# Designing a minibinder for flagellar protein FliL

The target is flagellar protein FliL from Alphaproteobacteria.

Target sequence: MPLRLYPHGLCRKKKGEAAAAAPIYVELTPMTVPLLRDGYVSGSFHLRLNLAATDAEAKTEINRLMPRLEAAYLANLSDLSEQFIRPGESVDLDIIKMILQSTTDRLLGQGVANLLIVETSVRR

Starting binder sequence: HSEKELLKKYFKEMIEEMANNPKSLPKKYKTPSSVRKKIRMLRYLYKKLQIDDEEFKKNYKKVIKALEKILKKLESQ

Backbone model:
């Protein structure tokens, strides 16, 4: 992590070692998203997510914002389920990761946590 | 900044990585179904995000052509 703290002249230093610290993992409650096709429920999408926090401050912020993070993940997955998730097909994890990481960064800031998809399944 | 702008950034990075590592694609996409799904998802995001970047558009076209070649090879088996 570079020593640059901000681009706008405000100096906020985090004095880190050259070697990266091990991430701190936070487990989210398992999620279930109903899959809709033309207004009908065609199945459900289940997923388990972790957040890899860069440090203890990040973990504290994750825990504080957990209800908002989970609600935002559910909302984004629900909005996209008709487009990206089809029963009988494998799930495109790269795309799901990209979407959920964008949500993560909006709520926490970039570089604070890495979203990890631990497990997924699609049921009819 | 905005969630859409973050998604544009990450989609550009994904496409650039795929374009720069074409030999990894046949190793990852081994069935016609997996290739068709990937093409469908990439085309959807390309249309949705409307990224106005000529280097990105070049990389995107390269990735789609590579995946289509893989698909045709798999379907001929």
């Amino acid at each position: 992590m570079p020593l640059r703290l901000y681009p706008h002249g405000l100096c906020r230093k985090k004095k880190g070692e050259a070697a990266a610290a091990a991430p701190i993992y936070v487990e989210l409650t398992p999620m279930t998203v109903p899959l809709l096709r033309d207004g009908y429920v065609s199945g459900s999408f289940h997923l388990r997510l972790n957040l890899a926090a860069t440090d203890a401050e990040a973990k504290t912020e994750i825990n504080r914002l957990m209800p908002r993070l989970e609600a935002a993940y559910l909302a984004n997955l629900s909005d996209l389920s008709e487009q990206f998730i089809r029963p009988g097909e494998s799930v495109d994890l790269d795309i799901i990761k990209m979407i959920l990481q964008s949500t993560t960064d909006r709520l926490l800031g970039q570089g604070v946590a890495n979203l990890l998809i631990v497990e997924t399944s699609v049921r009819r | 900044h905005s969630e859409k702008e973050l998604l544009k950034k990450y989609f550009k990075e994904m496409i650039e990585e795929m374009a720069n590592n074409p030999k990894s694609l046949p190793k990852k996409y081994k069935t016609p179904s997996s290739v068709r799904k990937k093409i469908r998802m990439l085309r959807y995001l390309y249309k949705k995000l409307q990224i106005d970047d000529e280097e990105f558009k070049k990389n995107y076209k390269k990735v789609i052509k590579a995946l289509e070649k893989i698909l045709k090879k798999l379907e001929s088996q």

All structures and effects described here come from comparing computed models of the complex, and none is measured.

## Round 1

The binder substitutions are E to D at position 3, ahead of helix 1, and Y to F at position 44, in helix 3. E3 pairs with target R106, hydrogen bonds to N76 and T103 and touches S102, while Y44 rests on target Q83 and F84.

If both are made, binding is predicted to be better, and this variant becomes the parent sequence. D3 keeps only the R106 contact, and F44 additionally reaches target L80. A ring without a hydroxyl may suit this nonpolar patch, though either substitution could be responsible.

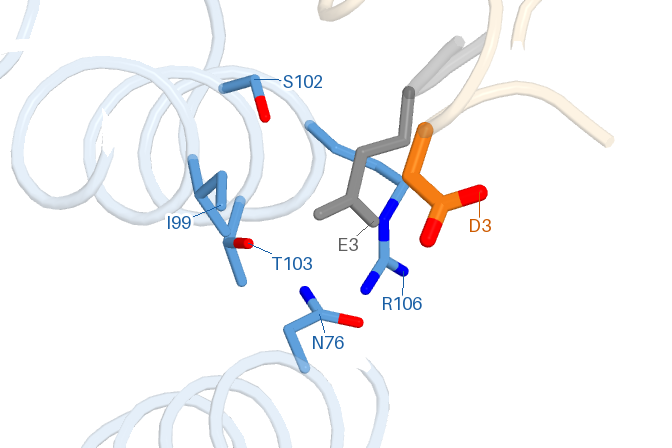
E to D at position 3 near target N76, T103 and R106, with the old side chain gray, the new one orange and target residues blue. Dashes in these pictures mark polar contacts in a single prediction; the discussion ignores those that don't recur across predictions.

## Round 2

L to T at position 6, in helix 1, accompanies K to T at position 48, in helix 3. L6 lies against target D105, R106 and Q110, and K48 against target L80.

According to the structural model, the pair greatly decreases binding, so the parent sequence stays. T6 touches only target S102, and T48 has no lasting contact. Both threonines are probably too short to cover the same surface.

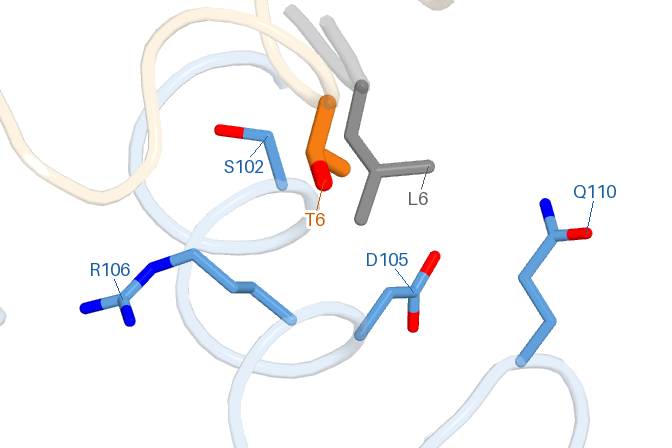
L to T at position 6, with target S102, D105, R106 and Q110.

## Round 3

This round combines L to D at position 7, in helix 1, with R to H at position 40, in helix 3. L7 contacts target M98, I99 and S102. R40 pairs with target E89 but also lies against the positively charged R86.

These substitutions are expected to lower affinity sharply and are dropped. D7 only hydrogen bonds to target S102, H40 disengages, and binder Y10 and M14 lose target M98. A charge beside hydrophobic residues is a plausible cause.

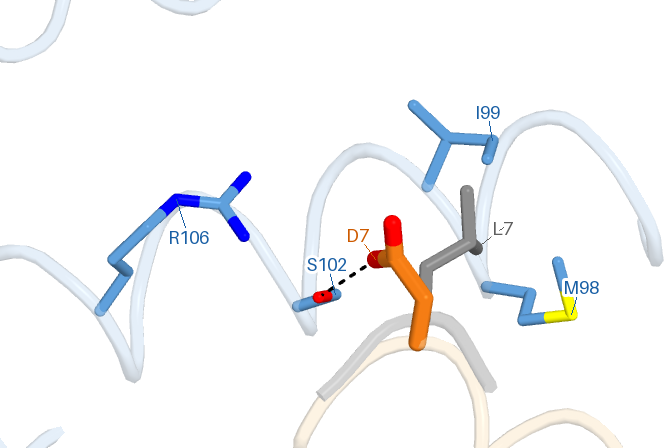
L to D at position 7, with target M98, I99 and S102.

## Round 4

The substitutions are S to R at position 2, in the opening loop, and L to P at position 6. S2 has no consistent partner, while L6 covers target D105, R106 and Q110.

In the predictions, the pair appears to compromise binding, and it is not kept. R2 finds no partner either, P6 touches target S102 and R106, and binder Y10 loses a hydrogen bond to target Q110. Proline may unsettle the start of helix 1.

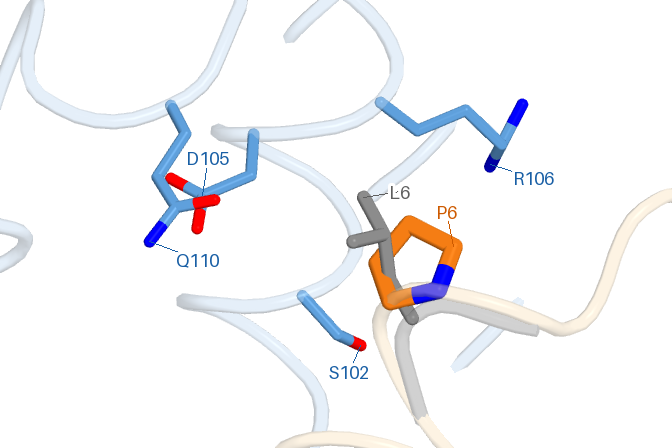
L to P at position 6, with target S102, D105, R106 and Q110.

## Round 5

D to A at position 3 comes with K to R at position 38, in helix 3. D3 forms a salt bridge with target R106, and K38 forms them with target D92 and D94.

In simulations of the complex, this variant is predicted to bind less favorably than the parent sequence, which stays. R38 preserves both salt bridges, whereas A3 touches R106 without offering a charge. That lost pairing is the likelier cause, though it is not isolated.

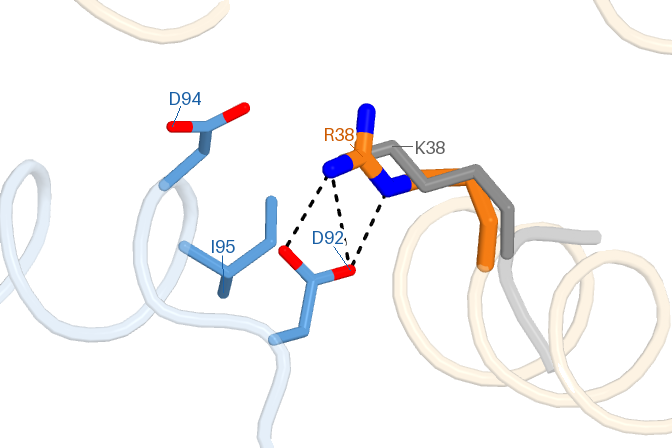
K to R at position 38, with target D92, D94 and I95.

## Round 6

The single substitution is Y to F at position 10, in helix 1. Y10 lies across target M98, Q101, S102 and D105 and hydrogen bonds to D105 and Q110.

The predicted effect on binding is strongly unfavorable, so tyrosine stays. F10 touches the same four residues but makes neither hydrogen bond, and binder L7, M14 and F44 each lose a contact. The hydroxyl seems to anchor the ring at this polar patch.

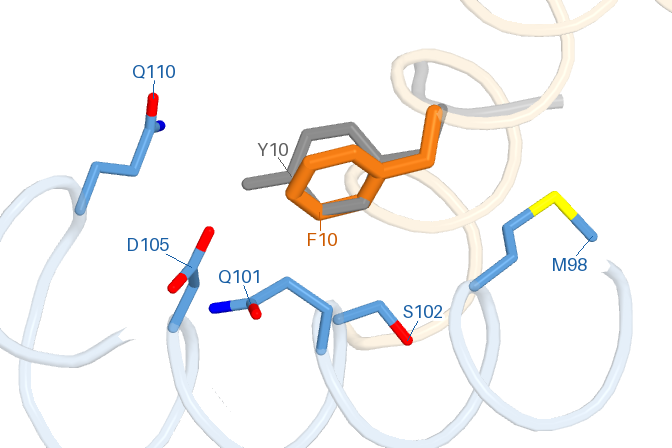
Y to F at position 10, with target M98, Q101, S102, D105 and Q110.

## Round 7

F to W at position 44 enlarges a ring that sits on target L80, Q83 and F84.

With this substitution, binding is expected to be better, and the variant becomes the parent sequence. W44 keeps those contacts and extends to target D79. Binder M41 gains target I95, while binder L45 loses target F84. The broader ring probably covers this target helix more fully.

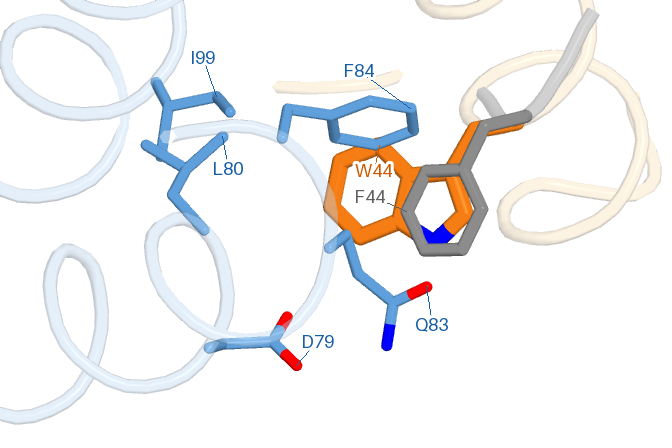
F to W at position 44, with target D79, L80, Q83 and F84.

## Round 8

L to N at position 6 is paired with M to Q at position 41, in helix 3. L6 contacts target S102, D105, R106 and Q110, and M41 contacts target F84, D92 and I95.

The model indicates that the pair greatly decreases binding, and it is discarded. N6 hydrogen bonds to target Q110 and the S102 backbone but leaves D105 and R106, while Q41 retains only F84. The new polar bonds apparently cannot make up for the lost packing.

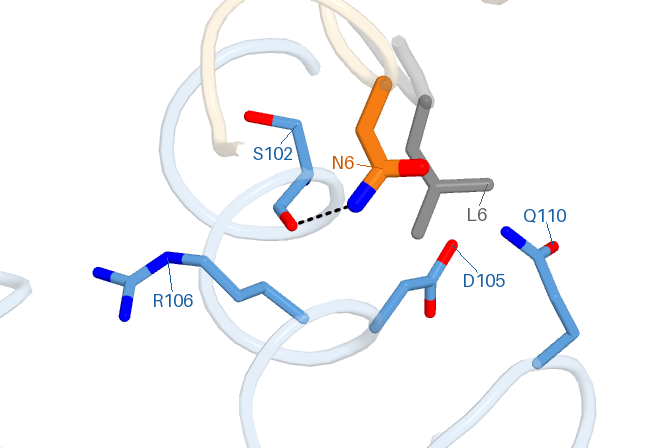
L to N at position 6, with target S102, D105, R106 and Q110.

## Round 9

The substitutions are M to F at position 14, in helix 1, and K to R at position 38. M14 rests on target D94, I95 and M98, and K38 pairs with target D92 and D94.

Together they are expected to raise affinity, and both enter the parent sequence. F14 keeps the same partners. R38 retains its salt bridges and now also lies against D92 and I95, while binder L42 reaches I95 too. Fuller packing around I95 may explain the gain, but the credit cannot be divided.

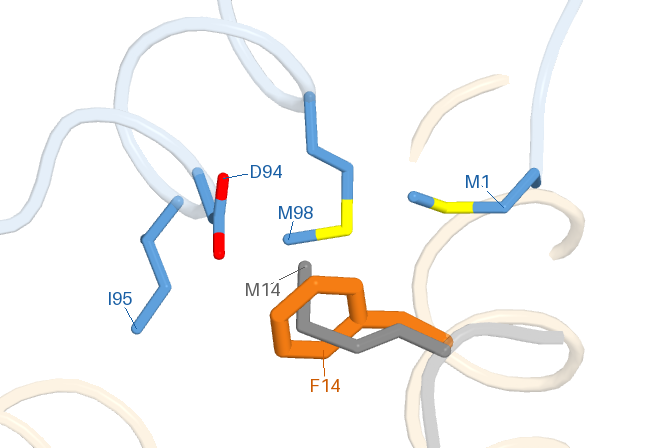
M to F at position 14, with target D94, I95 and M98.

## Round 10

F to Y at position 14 accompanies K to I at position 28, in helix 2. F14 contacts target D94, I95 and M98, and K28 forms a salt bridge with D94.

In the computed complex, the pair appears to compromise binding severely, so neither is kept. Y14 loses D94, and I28 has no stable contact. The missing salt bridge, a poorly accommodated hydroxyl, or both could be responsible.

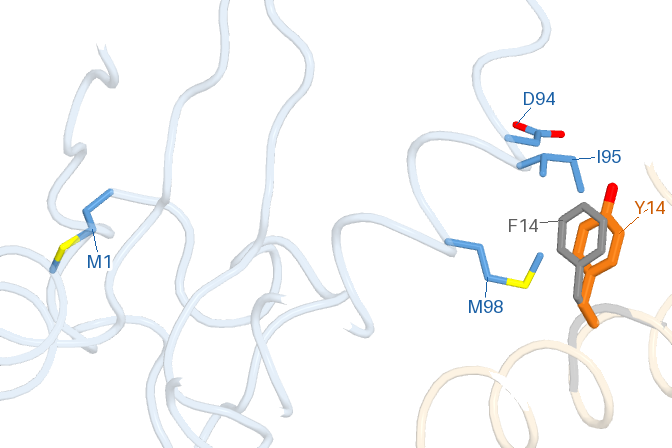
F to Y at position 14, with target D94, I95 and M98.

## Round 11

Two substitutions fall in helix 3: S to L at position 33 and R to V at position 38. S33 grazes target S90, while R38 pairs with target D92 and D94 and lies against I95.

In simulations, this variant is predicted to bind less favorably than the parent sequence and is dropped. L33 picks up target E89, but V38 only brushes D92 and I95. Leaving the two aspartates without arginine's charge probably outweighs the added contact.

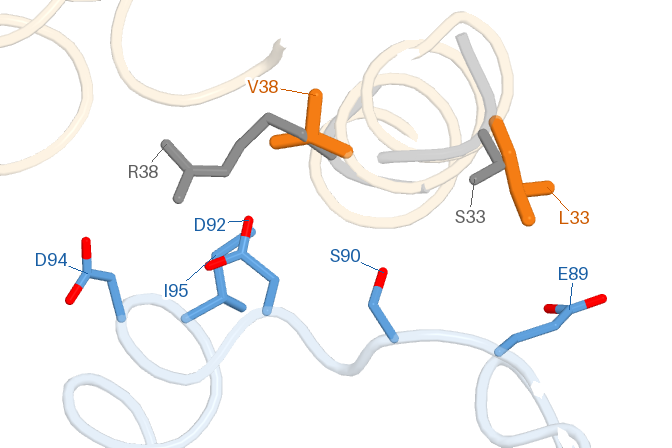
R to V at position 38 and S to L at position 33, with target E89, S90, D92, D94 and I95.

## Round 12

D to L at position 3 comes with M to K at position 41. D3 now makes only marginal contact with target R106, and M41 sits on target F84 and I95.

The predicted result is highly unfavorable, and the parent sequence stays. The model cannot place this binder reliably, so there are no new contacts to interpret. A charge between F84 and I95 could be costly, but that rests on chemistry alone.

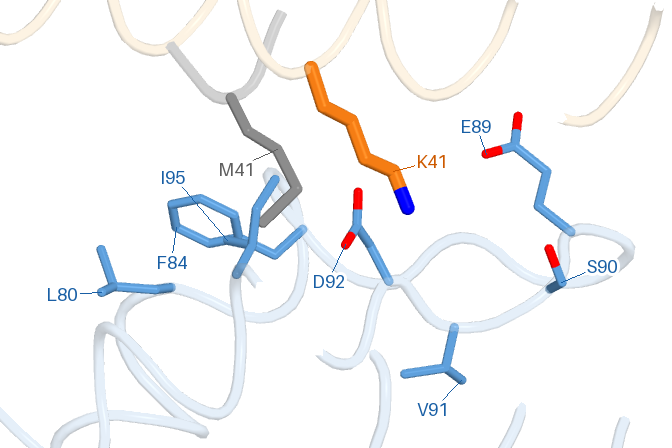
M to K at position 41, with target F84, D92 and I95.

## Round 13

The substitutions are L to G at position 6 and K to V at position 28. L6 covers target D105, R106 and Q110, and K28 pairs with target D94.

If both are made, binding is predicted to be much poorer, so neither is carried forward. G6 scarcely reaches target S102, and V28 loses the salt bridge. Two separate anchors disappear, and glycine may also loosen helix 1.

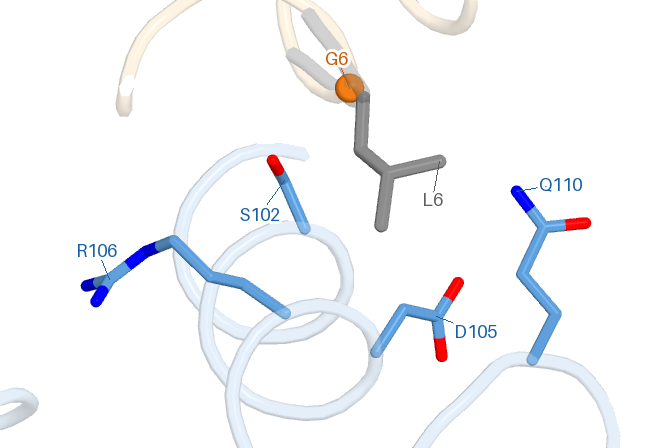
L to G at position 6, with target S102, D105, R106 and Q110.

## Round 14

L to R at position 6 is combined with Y to H at position 10. Both original residues contact target D105 and Q110, with L6 also on R106 and Y10 on M98, Q101 and S102.

According to the model, the pair decreases binding, and the parent sequence stays. R6 still lies along D105 and R106. H10 keeps S102 and the D105 hydrogen bond but loses M98 and Q101, and neither residue reaches Q110. Histidine may be too small to span this site.

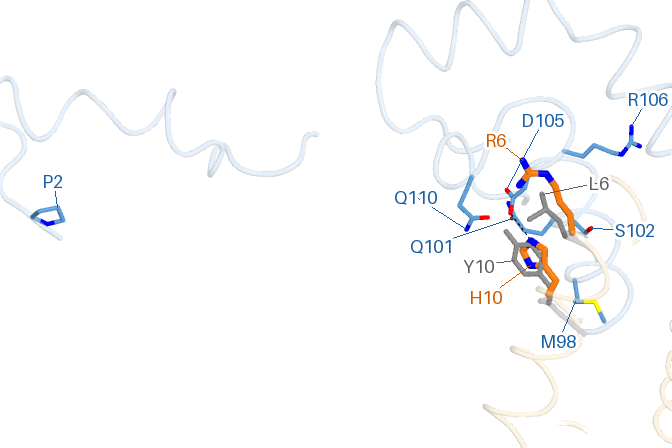
Y to H at position 10 and L to R at position 6, with target M98, Q101, D105, R106 and Q110.

## Round 15

The substitution is K to V at position 37, in helix 3. K37 pairs with target E89 and hydrogen bonds to the backbone of target F84 and S90.

The substitution is expected to leave affinity roughly intact and is not adopted. V37 simply rests against E89, while binder S33 and S34 form hydrogen bonds with target S90. These neighbors may compensate for the lysine's lost bonds.

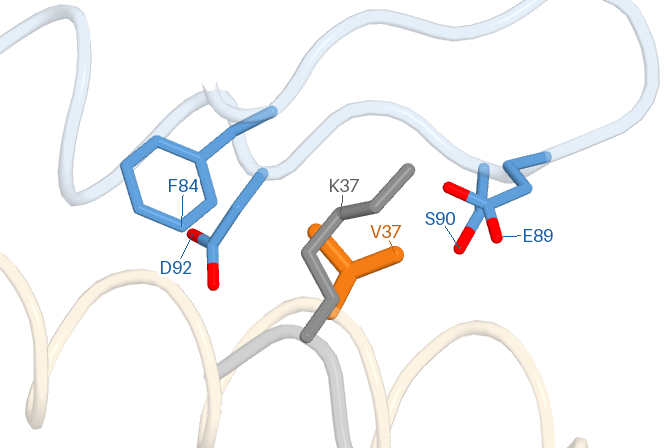
K to V at position 37, with target F84, E89 and S90.

## Round 16

R to I at position 40 replaces a residue that touches target F84 and hydrogen bonds to the backbone of target Q83.

In the predictions, it appears to be about neutral, and the parent sequence keeps arginine. I40 maintains the F84 contact, and binder W44 gains a hydrogen bond to Q83. The positive charge seems dispensable here.

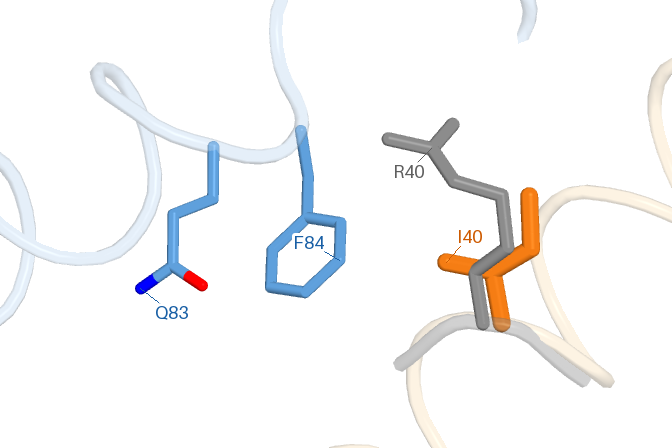
R to I at position 40, with target Q83 and F84.

## Round 17

L to A at position 6 accompanies M to Y at position 41. L6 contacts target D105, R106 and Q110, and M41 contacts target F84 and I95.

In simulations, this variant is predicted to bind far less favorably than the parent sequence and is discarded. A6 retains only R106. Y41 keeps both partners and adds target D92, but binder K37 loses its bonds to target F84 and E89. Alanine's short reach, crowding by the ring, or both may be the cause.

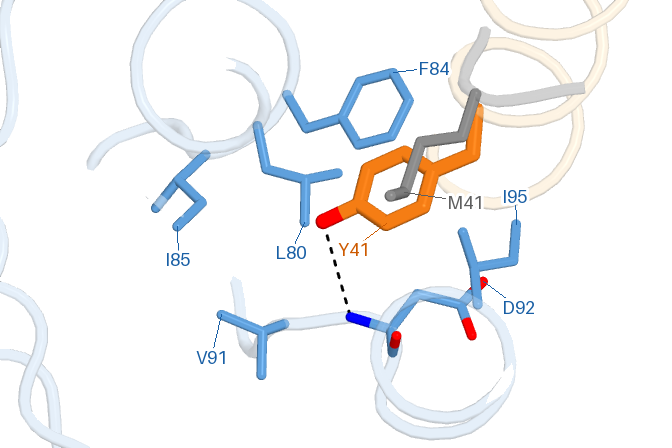
M to Y at position 41, with target F84, D92 and I95.

## Round 18

The substitution is K to N at position 48, where lysine now forms a salt bridge with target D79.

The prediction is essentially no effect on binding, and the parent sequence stays. N48 makes no persistent contact. The salt bridge probably contributes little, perhaps because it is exposed to water at the edge of the interface.

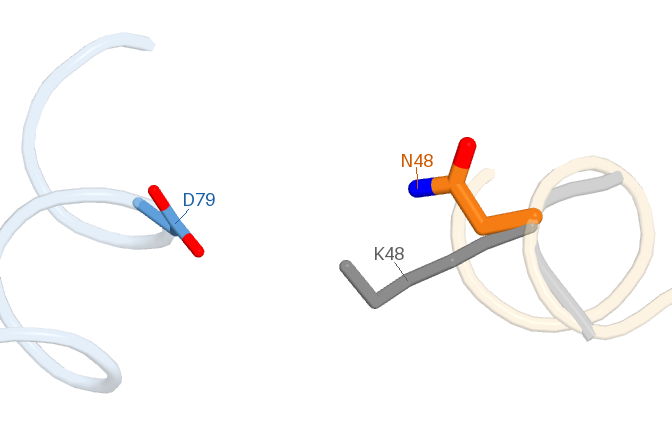
K to N at position 48, with target D79.

## Round 19

R to N at position 38 replaces the residue that pairs with target D92 and D94 and lies against I95.

If it is made, binding is expected to be much poorer, so arginine stays. N38 offers only a hydrogen bond to D92, and binder L42 also loses I95. Together with the valine variant, this suggests that the site needs a long, positively charged side chain.

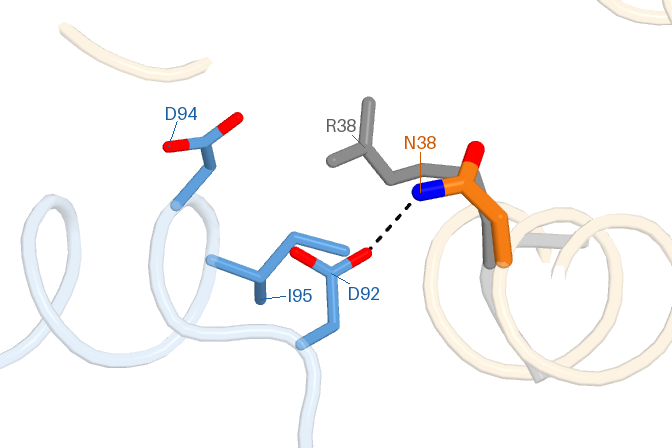
R to N at position 38, with target D92, D94 and I95.

## What the predictions favor

The best design is the parent sequence from round 9, predicted to bind far better than the start, with a confidently modelled interface. It carries E to D at position 3, M to F at position 14, K to R at position 38 and Y to W at position 44.

Final binder sequence: HSDKELLKKYFKEFIEEMANNPKSLPKKYKTPSSVRKRIRMLRWLYKKLQIDDEEFKKNYKKVIKALEKILKKLESQ

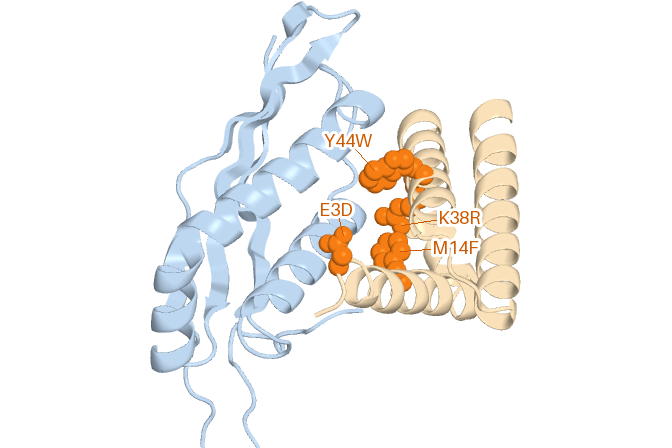
The final complex, with the target pale blue, the binder pale orange and side chains that differ from the start as orange spheres.

Single substitutions give the clearest guidance. The predictions favor tyrosine at binder position 10, for hydrogen bonds to target D105 and Q110, and tryptophan at 44, for coverage of target D79, L80 and F84. At 38 they favor arginine, which pairs with target D92 and D94 while lying against I95.

Paired substitutions give less certain support for the rest. Binder L7, F14 and M41 supply nonpolar side chains for the patch formed by target F84, I95, M98 and I99. Binder L6 covers target D105, R106 and Q110, and every variant replacing it fares worse in the models. Binder K28 adds a positive charge beside target D94. Positions 37, 40 and 48 each tolerate an uncharged replacement.

The predictions argue against removing the hydroxyl at binder position 10 or placing a short, neutral residue at 38. More tentatively, they discourage shrinking position 6, putting polar or charged side chains at 7 or 41, and giving up the charge at 28.